Side-chain swaps in a nanobody against a dioxygenase LigA domain

The starting design is a 123-residue nanobody (VHH), modelled against a largely helical surface of an extradiol ring-cleavage dioxygenase LigAB LigA subunit domain-containing protein from Pseudomonadota.

Target sequence: MRDYWVSKLFFDMQQPQAAEEYRANRDKVLDRYPLKPEMRQAIVSDDVATLAKVVNPYLLRFFYVAIGKPESWFLERISKTAQSKEAVHG

Starting nanobody: QLQLVESGGGLVQPGGSLRLSCEASGFTFSLYDMGWYRQAPGKQRELVAFIMIDGMTLYADSVKGRFTISRDNAKNTVYLQMNSLRPEDTAIYYCAKYPDSSWILRGRSDIYWGKGTPVTVSS

Predicted starting complex, target first:
Amino acid sequence: MRDYWVSKLFFDMQQPQAAEEYRANRDKVLDRYPLKPEMRQAIVSDDVATLAKVVNPYLLRFFYVAIGKPESWFLERISKTAQSKEAVHG
Amino acid sequence: QLQLVESGGGLVQPGGSLRLSCEASGFTFSLYDMGWYRQAPGKQRELVAFIMIDGMTLYADSVKGRFTISRDNAKNTVYLQMNSLRPEDTAIYYCAKYPDSSWILRGRSDIYWGKGTPVTVSS
């Protein structure tokens, strides 16, 4: 259920300096974590719904707010777990 | 009434050990991730250890290998075993309850904190 290395990444991102480094060079930060390819892709594409299945949602929210996403951006995406195929339009 | 009560802090010599406890009430303990934070004088509160509902644990690099977080769902209690204590570990230690996704979606996104238990490691 939970993914250890994804969780460790977002645990570490609670430090302001770590989040700042991520904003400056995401690939360099992600290379320090032995992430599964599908998890790295979910992180790169900001796939909050997929990530929320494997990591604590407060850590995700804290991270996205720290890197400059509005809270509404986060809430919209966390509410979309496995719902995309039913939605035709907004 | 949601409540977190920390205990087990005190004065200890460098190299010593302490076991902190946090007894929870007012919520279904087994459904929530829990953590320990600490705050030294003049410093920001920092996450030390985190334990998830599936039992997975995470640690700040500064305490990894010395501290162990655990939980006992039957006793509604989270623990922090602190070994090989250093003067740098001197802080007030706070138990923390994390919100889940449903709480966050309803706008209740804050961590709930205990009152803290002081730990002093004197040289």

Numbering runs sequentially along each chain and follows no antibody scheme. The binder's CDR2 region lies across the target's N-terminal stretch, from Arg2 to Phe11, while CDR3 covers target Pro57, Tyr58 and Arg61 and reaches Ile78 and Ser79. CDR1 and the framework supply salt bridges to target Arg2 and Lys8, respectively. All structures and changes in binding here come from computation, not measurement.

1. Q: Binder Asp33, in CDR1, forms a salt bridge with target Arg2 and a hydrogen bond to target Asn56. What is Asp33Ala likely to do to binding?
A: Likely diminish it, so the starting design remains the current lead. The binder shifts, Ala33 meets target Tyr58, and binder Ser109 and Ile111 lose their contacts. New contacts elsewhere apparently cannot replace the carboxylate's polar bonds.

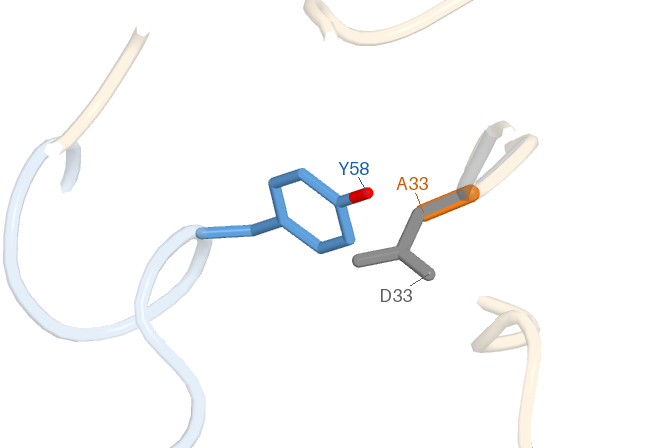
Asp33Ala near target Tyr58, with the old binder laid onto the new pose; close-ups show the old side chain in gray, the new in orange and target residues in blue. In every panel, a dashed line is a polar contact in that particular model; a bond that most other predictions lack is treated as absent in the text.

2. Q: Binder Asp54, in CDR2, rests against target Arg2. If we introduce Asp54Gly, what happens to binding?
A: Predicted binding decreases, and Asp54 stays. Glycine makes no lasting contact with the target. The swap removes a negative charge near the arginine and may also loosen the loop, either of which could account for the loss.

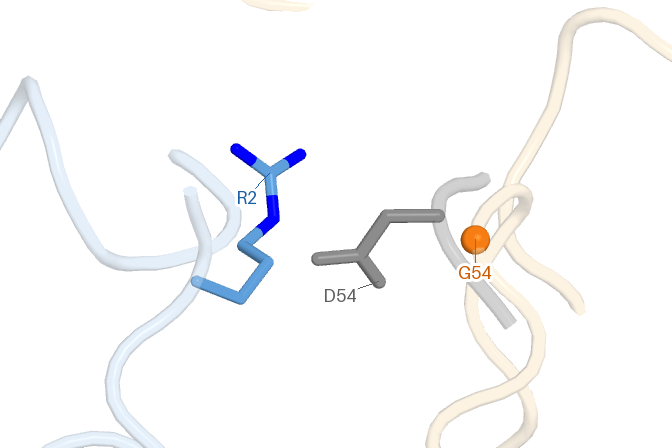
Asp54Gly beside target Arg2.

3. Q: Binder Leu58, in CDR2, nestles among target Tyr4, Ser7, Lys8 and Phe11. What is the call on Leu58Trp: keep, cut or indifferent?
A: Cut; computed binding worsens sharply. The mutant cannot be placed reliably on the target, so there are no new contacts to read. The indole is plausibly too large for this niche on the helix.

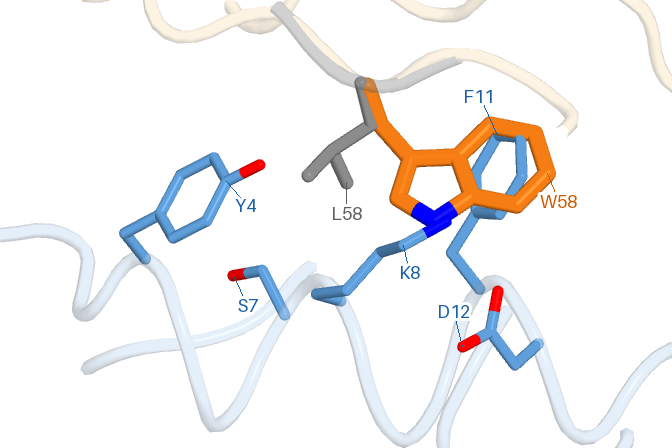
Leu58Trp laid onto the earlier design's pose, with target Tyr4, Ser7, Lys8, Phe11 and Asp12.

4. Q: In CDR3, binder Ser109 touches and hydrogen-bonds to target Arg61, while binder Ile111 leans on target Tyr58. Would Ser109Arg + Ile111Glu be preferred over the current lead?
A: No, the current lead is predicted to bind better. Arg109 finds no stable partner, Glu111 still touches target Tyr58, and binder Tyr37 moves its hydrogen bond from target Gln14 to Tyr58. A bulky cation near an arginine could hurt, as could a carboxylate against a ring, but this mutant cannot separate them.

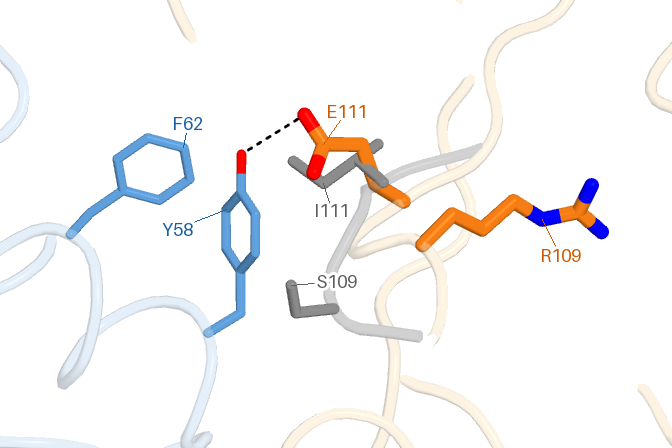
Ser109Arg + Ile111Glu with target Tyr58 and Phe62, the old binder laid onto the new pose.

5. Q: Back at binder Leu58, amid target Tyr4, Ser7, Lys8 and Phe11, how does Leu58Lys affect recognition?
A: Modelled recognition suffers badly, and leucine stays. No trustworthy bound arrangement emerges. The likely trouble is a positive charge placed in a partly aromatic niche, right beside the target's own Lys8.

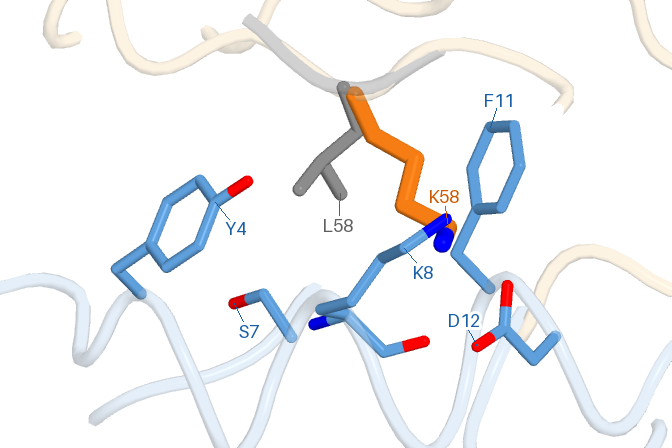
Leu58Lys laid onto the earlier design's pose, with target Tyr4, Ser7, Lys8, Phe11 and Asp12.

6. Q: Binder Phe50, in CDR2, contacts target Phe11, Asn56 and Leu59. What is Phe50Leu likely to do to binding?
A: Likely enhance it, and this mutant becomes the current lead. Leu50 retains target Phe11 and Leu59 but lets go of Asn56. Farther off, binder Ile104 reaches target Phe74, and binder Leu105 reaches target Ala82. A smaller hydrophobic side chain may let the surfaces settle together more comfortably.

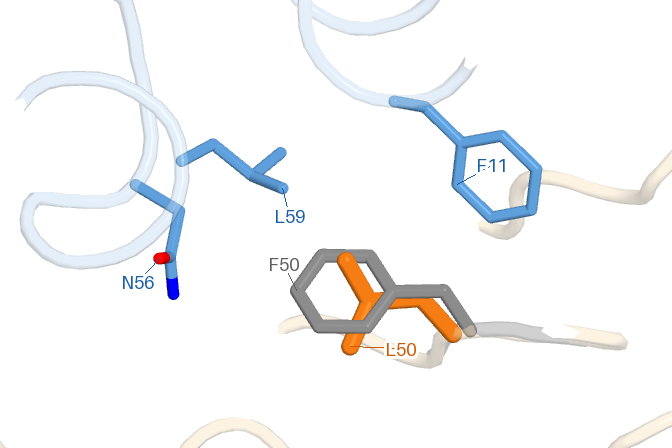
Phe50Leu with target Phe11, Asn56 and Leu59.

7. Q: Binder Ile111 lies against target Tyr58. Suppose we introduce Ile111Asp: what happens to binding?
A: Predicted binding falls steeply, so the swap is dropped. Asp111 only grazes the tyrosine, and hydrogen bonds from binder Tyr37 to target Gln14 and from binder Ser109 to target Arg61 disappear. Although CDR3 gains other contacts, a short, charged side chain seems a poor cover for the ring.

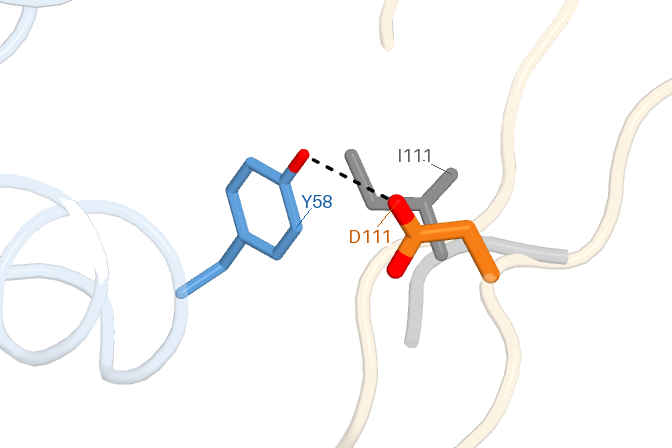
Ile111Asp beside target Tyr58.

8. Q: Binder Leu58 still sits among target Tyr4, Ser7, Lys8 and Phe11. Is Leu58Ile one to keep, one to cut, or a matter of indifference?
A: Indifference; computed binding is about flat, and the current lead retains leucine. Isoleucine touches the same residues, while CDR2 gains contacts elsewhere and CDR3 loses some. Set beside tryptophan and lysine, this suggests that the niche wants a medium-sized aliphatic group and cares little about branching.

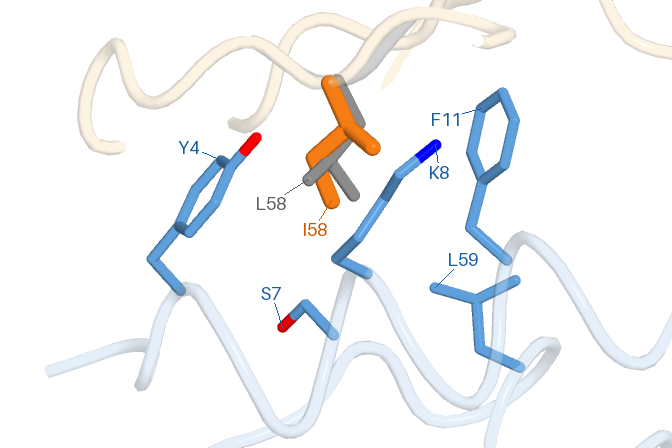
Leu58Ile with target Tyr4, Ser7, Lys8, Phe11 and Leu59.

9. Q: Consider binder Ile111 on target Tyr58 again. Would Ile111Glu by itself be preferred over the current lead?
A: No, the current lead is expected to bind far better. Glu111 holds no persistent contact, binder Tyr37 loses target Gln14, and binder Ser109 loses target Arg61. Both acids fare poorly here, which points to charge and lost hydrophobic contact more than to length.

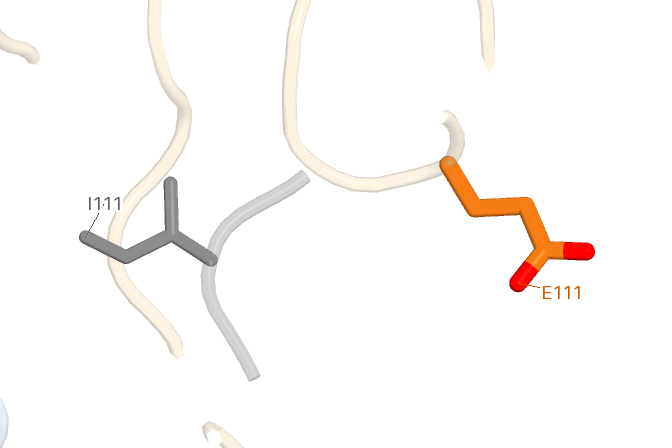
Ile111Glu, the old binder laid onto the new pose, with no target residue close enough to draw.

10. Q: Binder Ser109 touches target Arg61 and hydrogen-bonds to it. What effect does Ser109Ile have on recognition?
A: Predicted recognition suffers, and serine stays. Ile109 still touches target Arg61, bonds to it through the backbone and also reaches target Leu75. However, binder Tyr37 loses target Gln14, and binder Pro99 loses target Tyr58. Extra bulk may win local contacts while disturbing the wider fit.

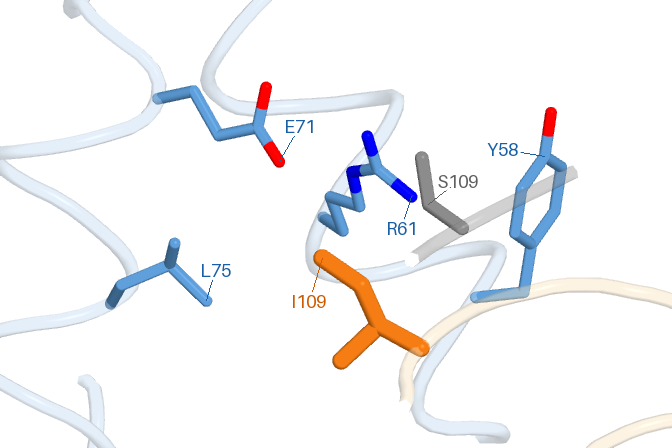
Ser109Ile with target Tyr58, Arg61, Glu71 and Leu75.

11. Q: Binder Trp103, in CDR3, has no consistent contact with the target. What is Trp103Tyr likely to do to binding?
A: Likely enhance it, so Tyr103 joins Leu50 in the current lead. The tyrosine has no regular partner either, and binder Ile104 loses its contact with target Phe74. The contacts do not explain this gain.

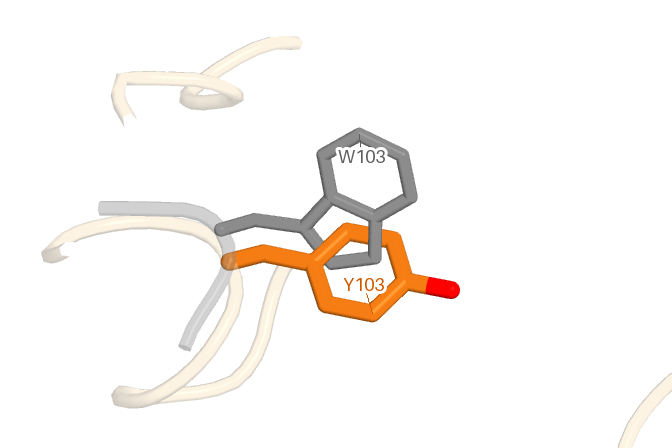
Trp103Tyr, with no target residue near enough to draw.

12. Q: Binder Leu50 touches target Phe11 and Leu59. If we introduce Leu50Phe now that binder Tyr103 is present, what happens to binding?
A: Computed binding drops greatly, and Leu50 stays. The ring regains target Asn56, while binder Met52 trades that residue for target Arg2. In the binder's framework, Glu46 loses target Gln15 and Leu47 loses target Gln14. Leucine wins in both backgrounds, perhaps because phenylalanine crowds its neighbours.

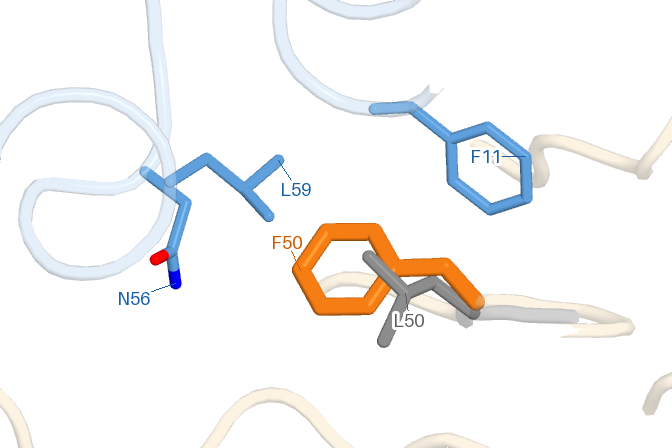
Leu50Phe with target Phe11, Asn56 and Leu59.

13. Q: Binder Pro99 and Ile111, both in CDR3, press against target Tyr58. What is the call on Pro99Ala + Ile111Ser: keep, cut or indifferent?
A: Cut; predicted binding worsens severely. Both new residues still touch the tyrosine, and Ser111 adds a backbone hydrogen bond to it, but binder Tyr37 loses target Gln14. Thinner hydrophobic cover or a floppier loop could be responsible, and neither swap can be singled out.

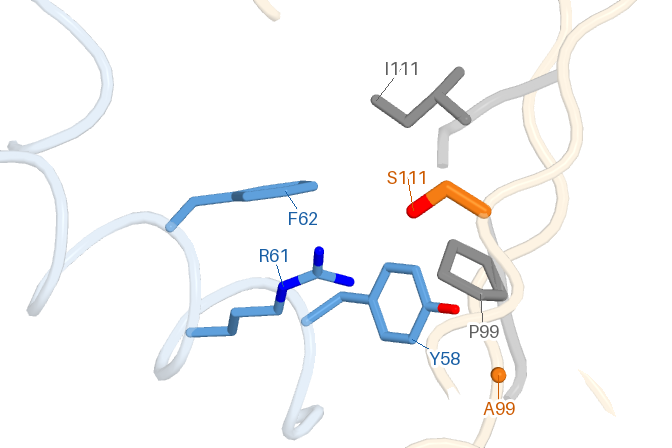
Pro99Ala + Ile111Ser with target Tyr58, Arg61 and Phe62.

14. Q: Binder Tyr59, in CDR2, makes a backbone hydrogen bond to target Lys8, and binder Ser101, in CDR3, touches target Pro57. Would Tyr59Phe + Ser101Leu be preferred over the current lead?
A: Yes, it is predicted to bind better, and both swaps carry forward. Phe59 preserves the backbone bond, while Leu101 spans target Pro57, Ile78 and Ala82. That added hydrophobic packing is a plausible reason, though neither swap is tried alone.

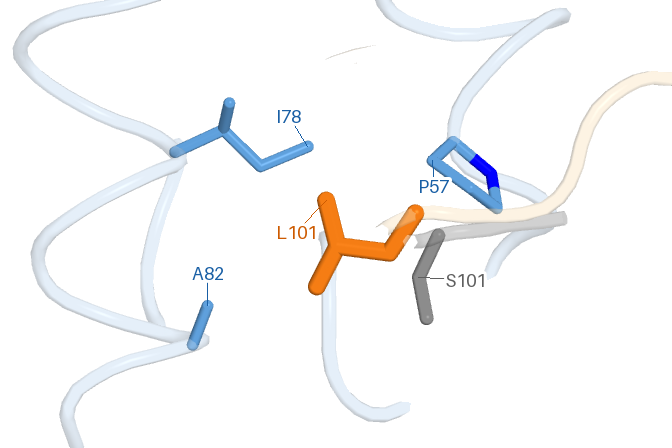
Ser101Leu with target Pro57, Ile78 and Ala82.

15. Q: Binder Met56, in CDR2, lies along target Arg2 and Tyr4. How does Met56Asp affect recognition?
A: Modelled recognition suffers greatly, so methionine stays. Asp56 touches only target Tyr4 and forms no salt bridge with the arginine, while binder Tyr98 and Ile104 lose contacts too. This spot seems to value a long nonpolar side chain above a nominally complementary charge.

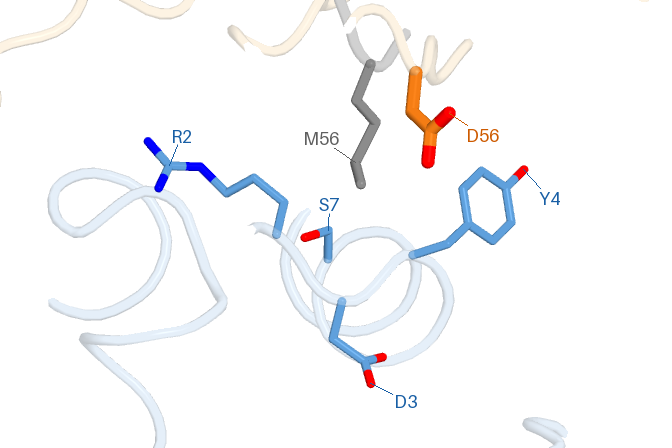
Met56Asp with target Arg2, Asp3, Tyr4 and Ser7.

16. Q: Binder Thr57, in CDR2, just brushes target Tyr4. What is Thr57Ala likely to do to binding?
A: Likely nothing much, and the current lead retains threonine. Alanine makes the same glancing contact. The side chain probably contributes little, even though its neighbours on both sides engage the target.

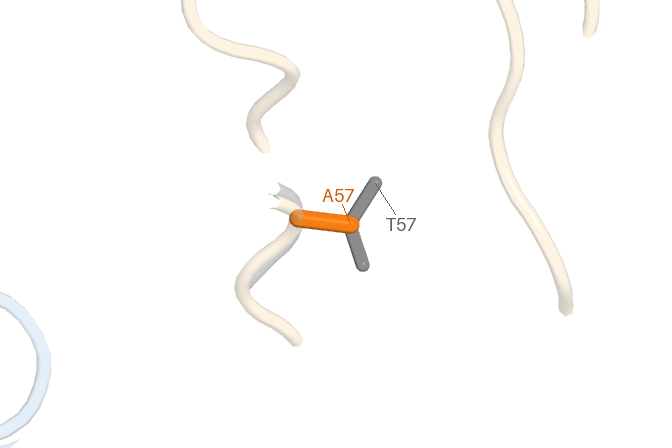
Thr57Ala, with no target residue close enough to draw.

17. Q: Binder Ser109 now hydrogen-bonds to target Arg61 and Glu71 and rests against the arginine. Suppose we introduce Ser109Ala: what happens to binding?
A: Predicted binding stays about where it is, and serine is retained. Ala109 touches target Arg61 but makes neither hydrogen bond. Those bonds may be worth little more than bonds to water. Given the isoleucine result, small size appears to matter more than the hydroxyl.

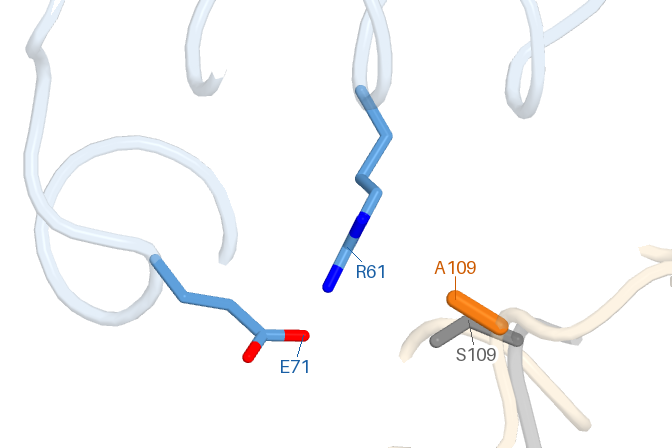
Ser109Ala with target Arg61 and Glu71.

18. Q: Binder Asp54 sits against target Arg2. What is the call on Asp54Gln: keep, cut or indifferent?
A: Cut; computed binding worsens sharply, and the mutant has no dependable placement on the target. Glutamine and glycine both remove the negative charge near the arginine, which suggests that the charge matters. With no contacts to inspect, the size of this loss remains unexplained.

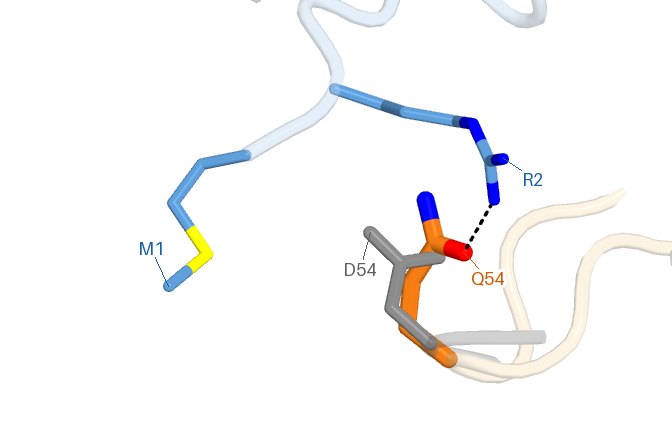
Asp54Gln with target Met1 and Arg2.

The best design overall carries Phe50Leu + Tyr59Phe + Ser101Leu + Trp103Tyr. It is predicted to bind far better than the start, and its interface is modelled with confidence.

Final nanobody: QLQLVESGGGLVQPGGSLRLSCEASGFTFSLYDMGWYRQAPGKQRELVALIMIDGMTLFADSVKGRFTISRDNAKNTVYLQMNSLRPEDTAIYYCAKYPDLSYILRGRSDIYWGKGTPVTVSS

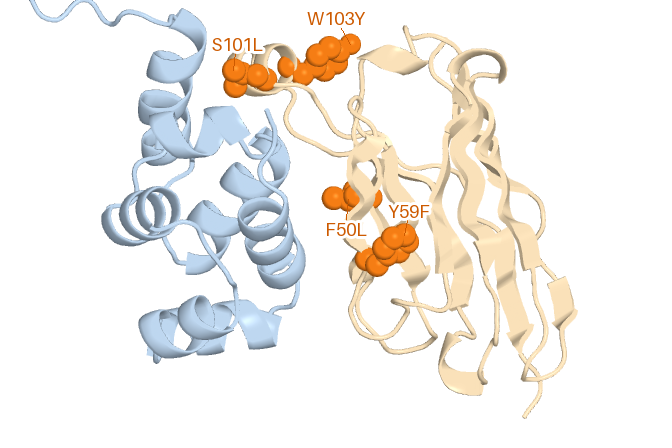
The whole final complex, with the target in pale blue, the binder in pale orange and side chains that differ from the start as orange spheres.

What, then, does this target want from a binder? Along its N-terminal helix, the predictions favor moderately sized hydrophobic side chains: leucine or isoleucine at binder position 58, leucine at 50 against target Phe11 and Leu59, and methionine at 56 against target Arg2 and Tyr4. Around target Arg2 they also favor keeping binder Asp33 and Asp54.

In CDR3, the predictions favor hydrophobic cover for target Tyr58, supplied by binder Ile111 alongside Pro99, and a small residue, serine or alanine, at 109. Binder Leu101, reaching target Ile78 and Ala82, is favored together with binder Phe59, and tyrosine is preferred to tryptophan at 103 for reasons the contacts do not reveal. The hydrogen bond from binder Tyr37 to target Gln14 vanishes in several poorer mutants and may signal a well-seated binder, though it is never tested directly.

The predictions argue against extra bulk at binder positions 50, 58 and 109, against lysine at 58, aspartate at 56 or either acid at 111, and against giving up the aspartates beside target Arg2.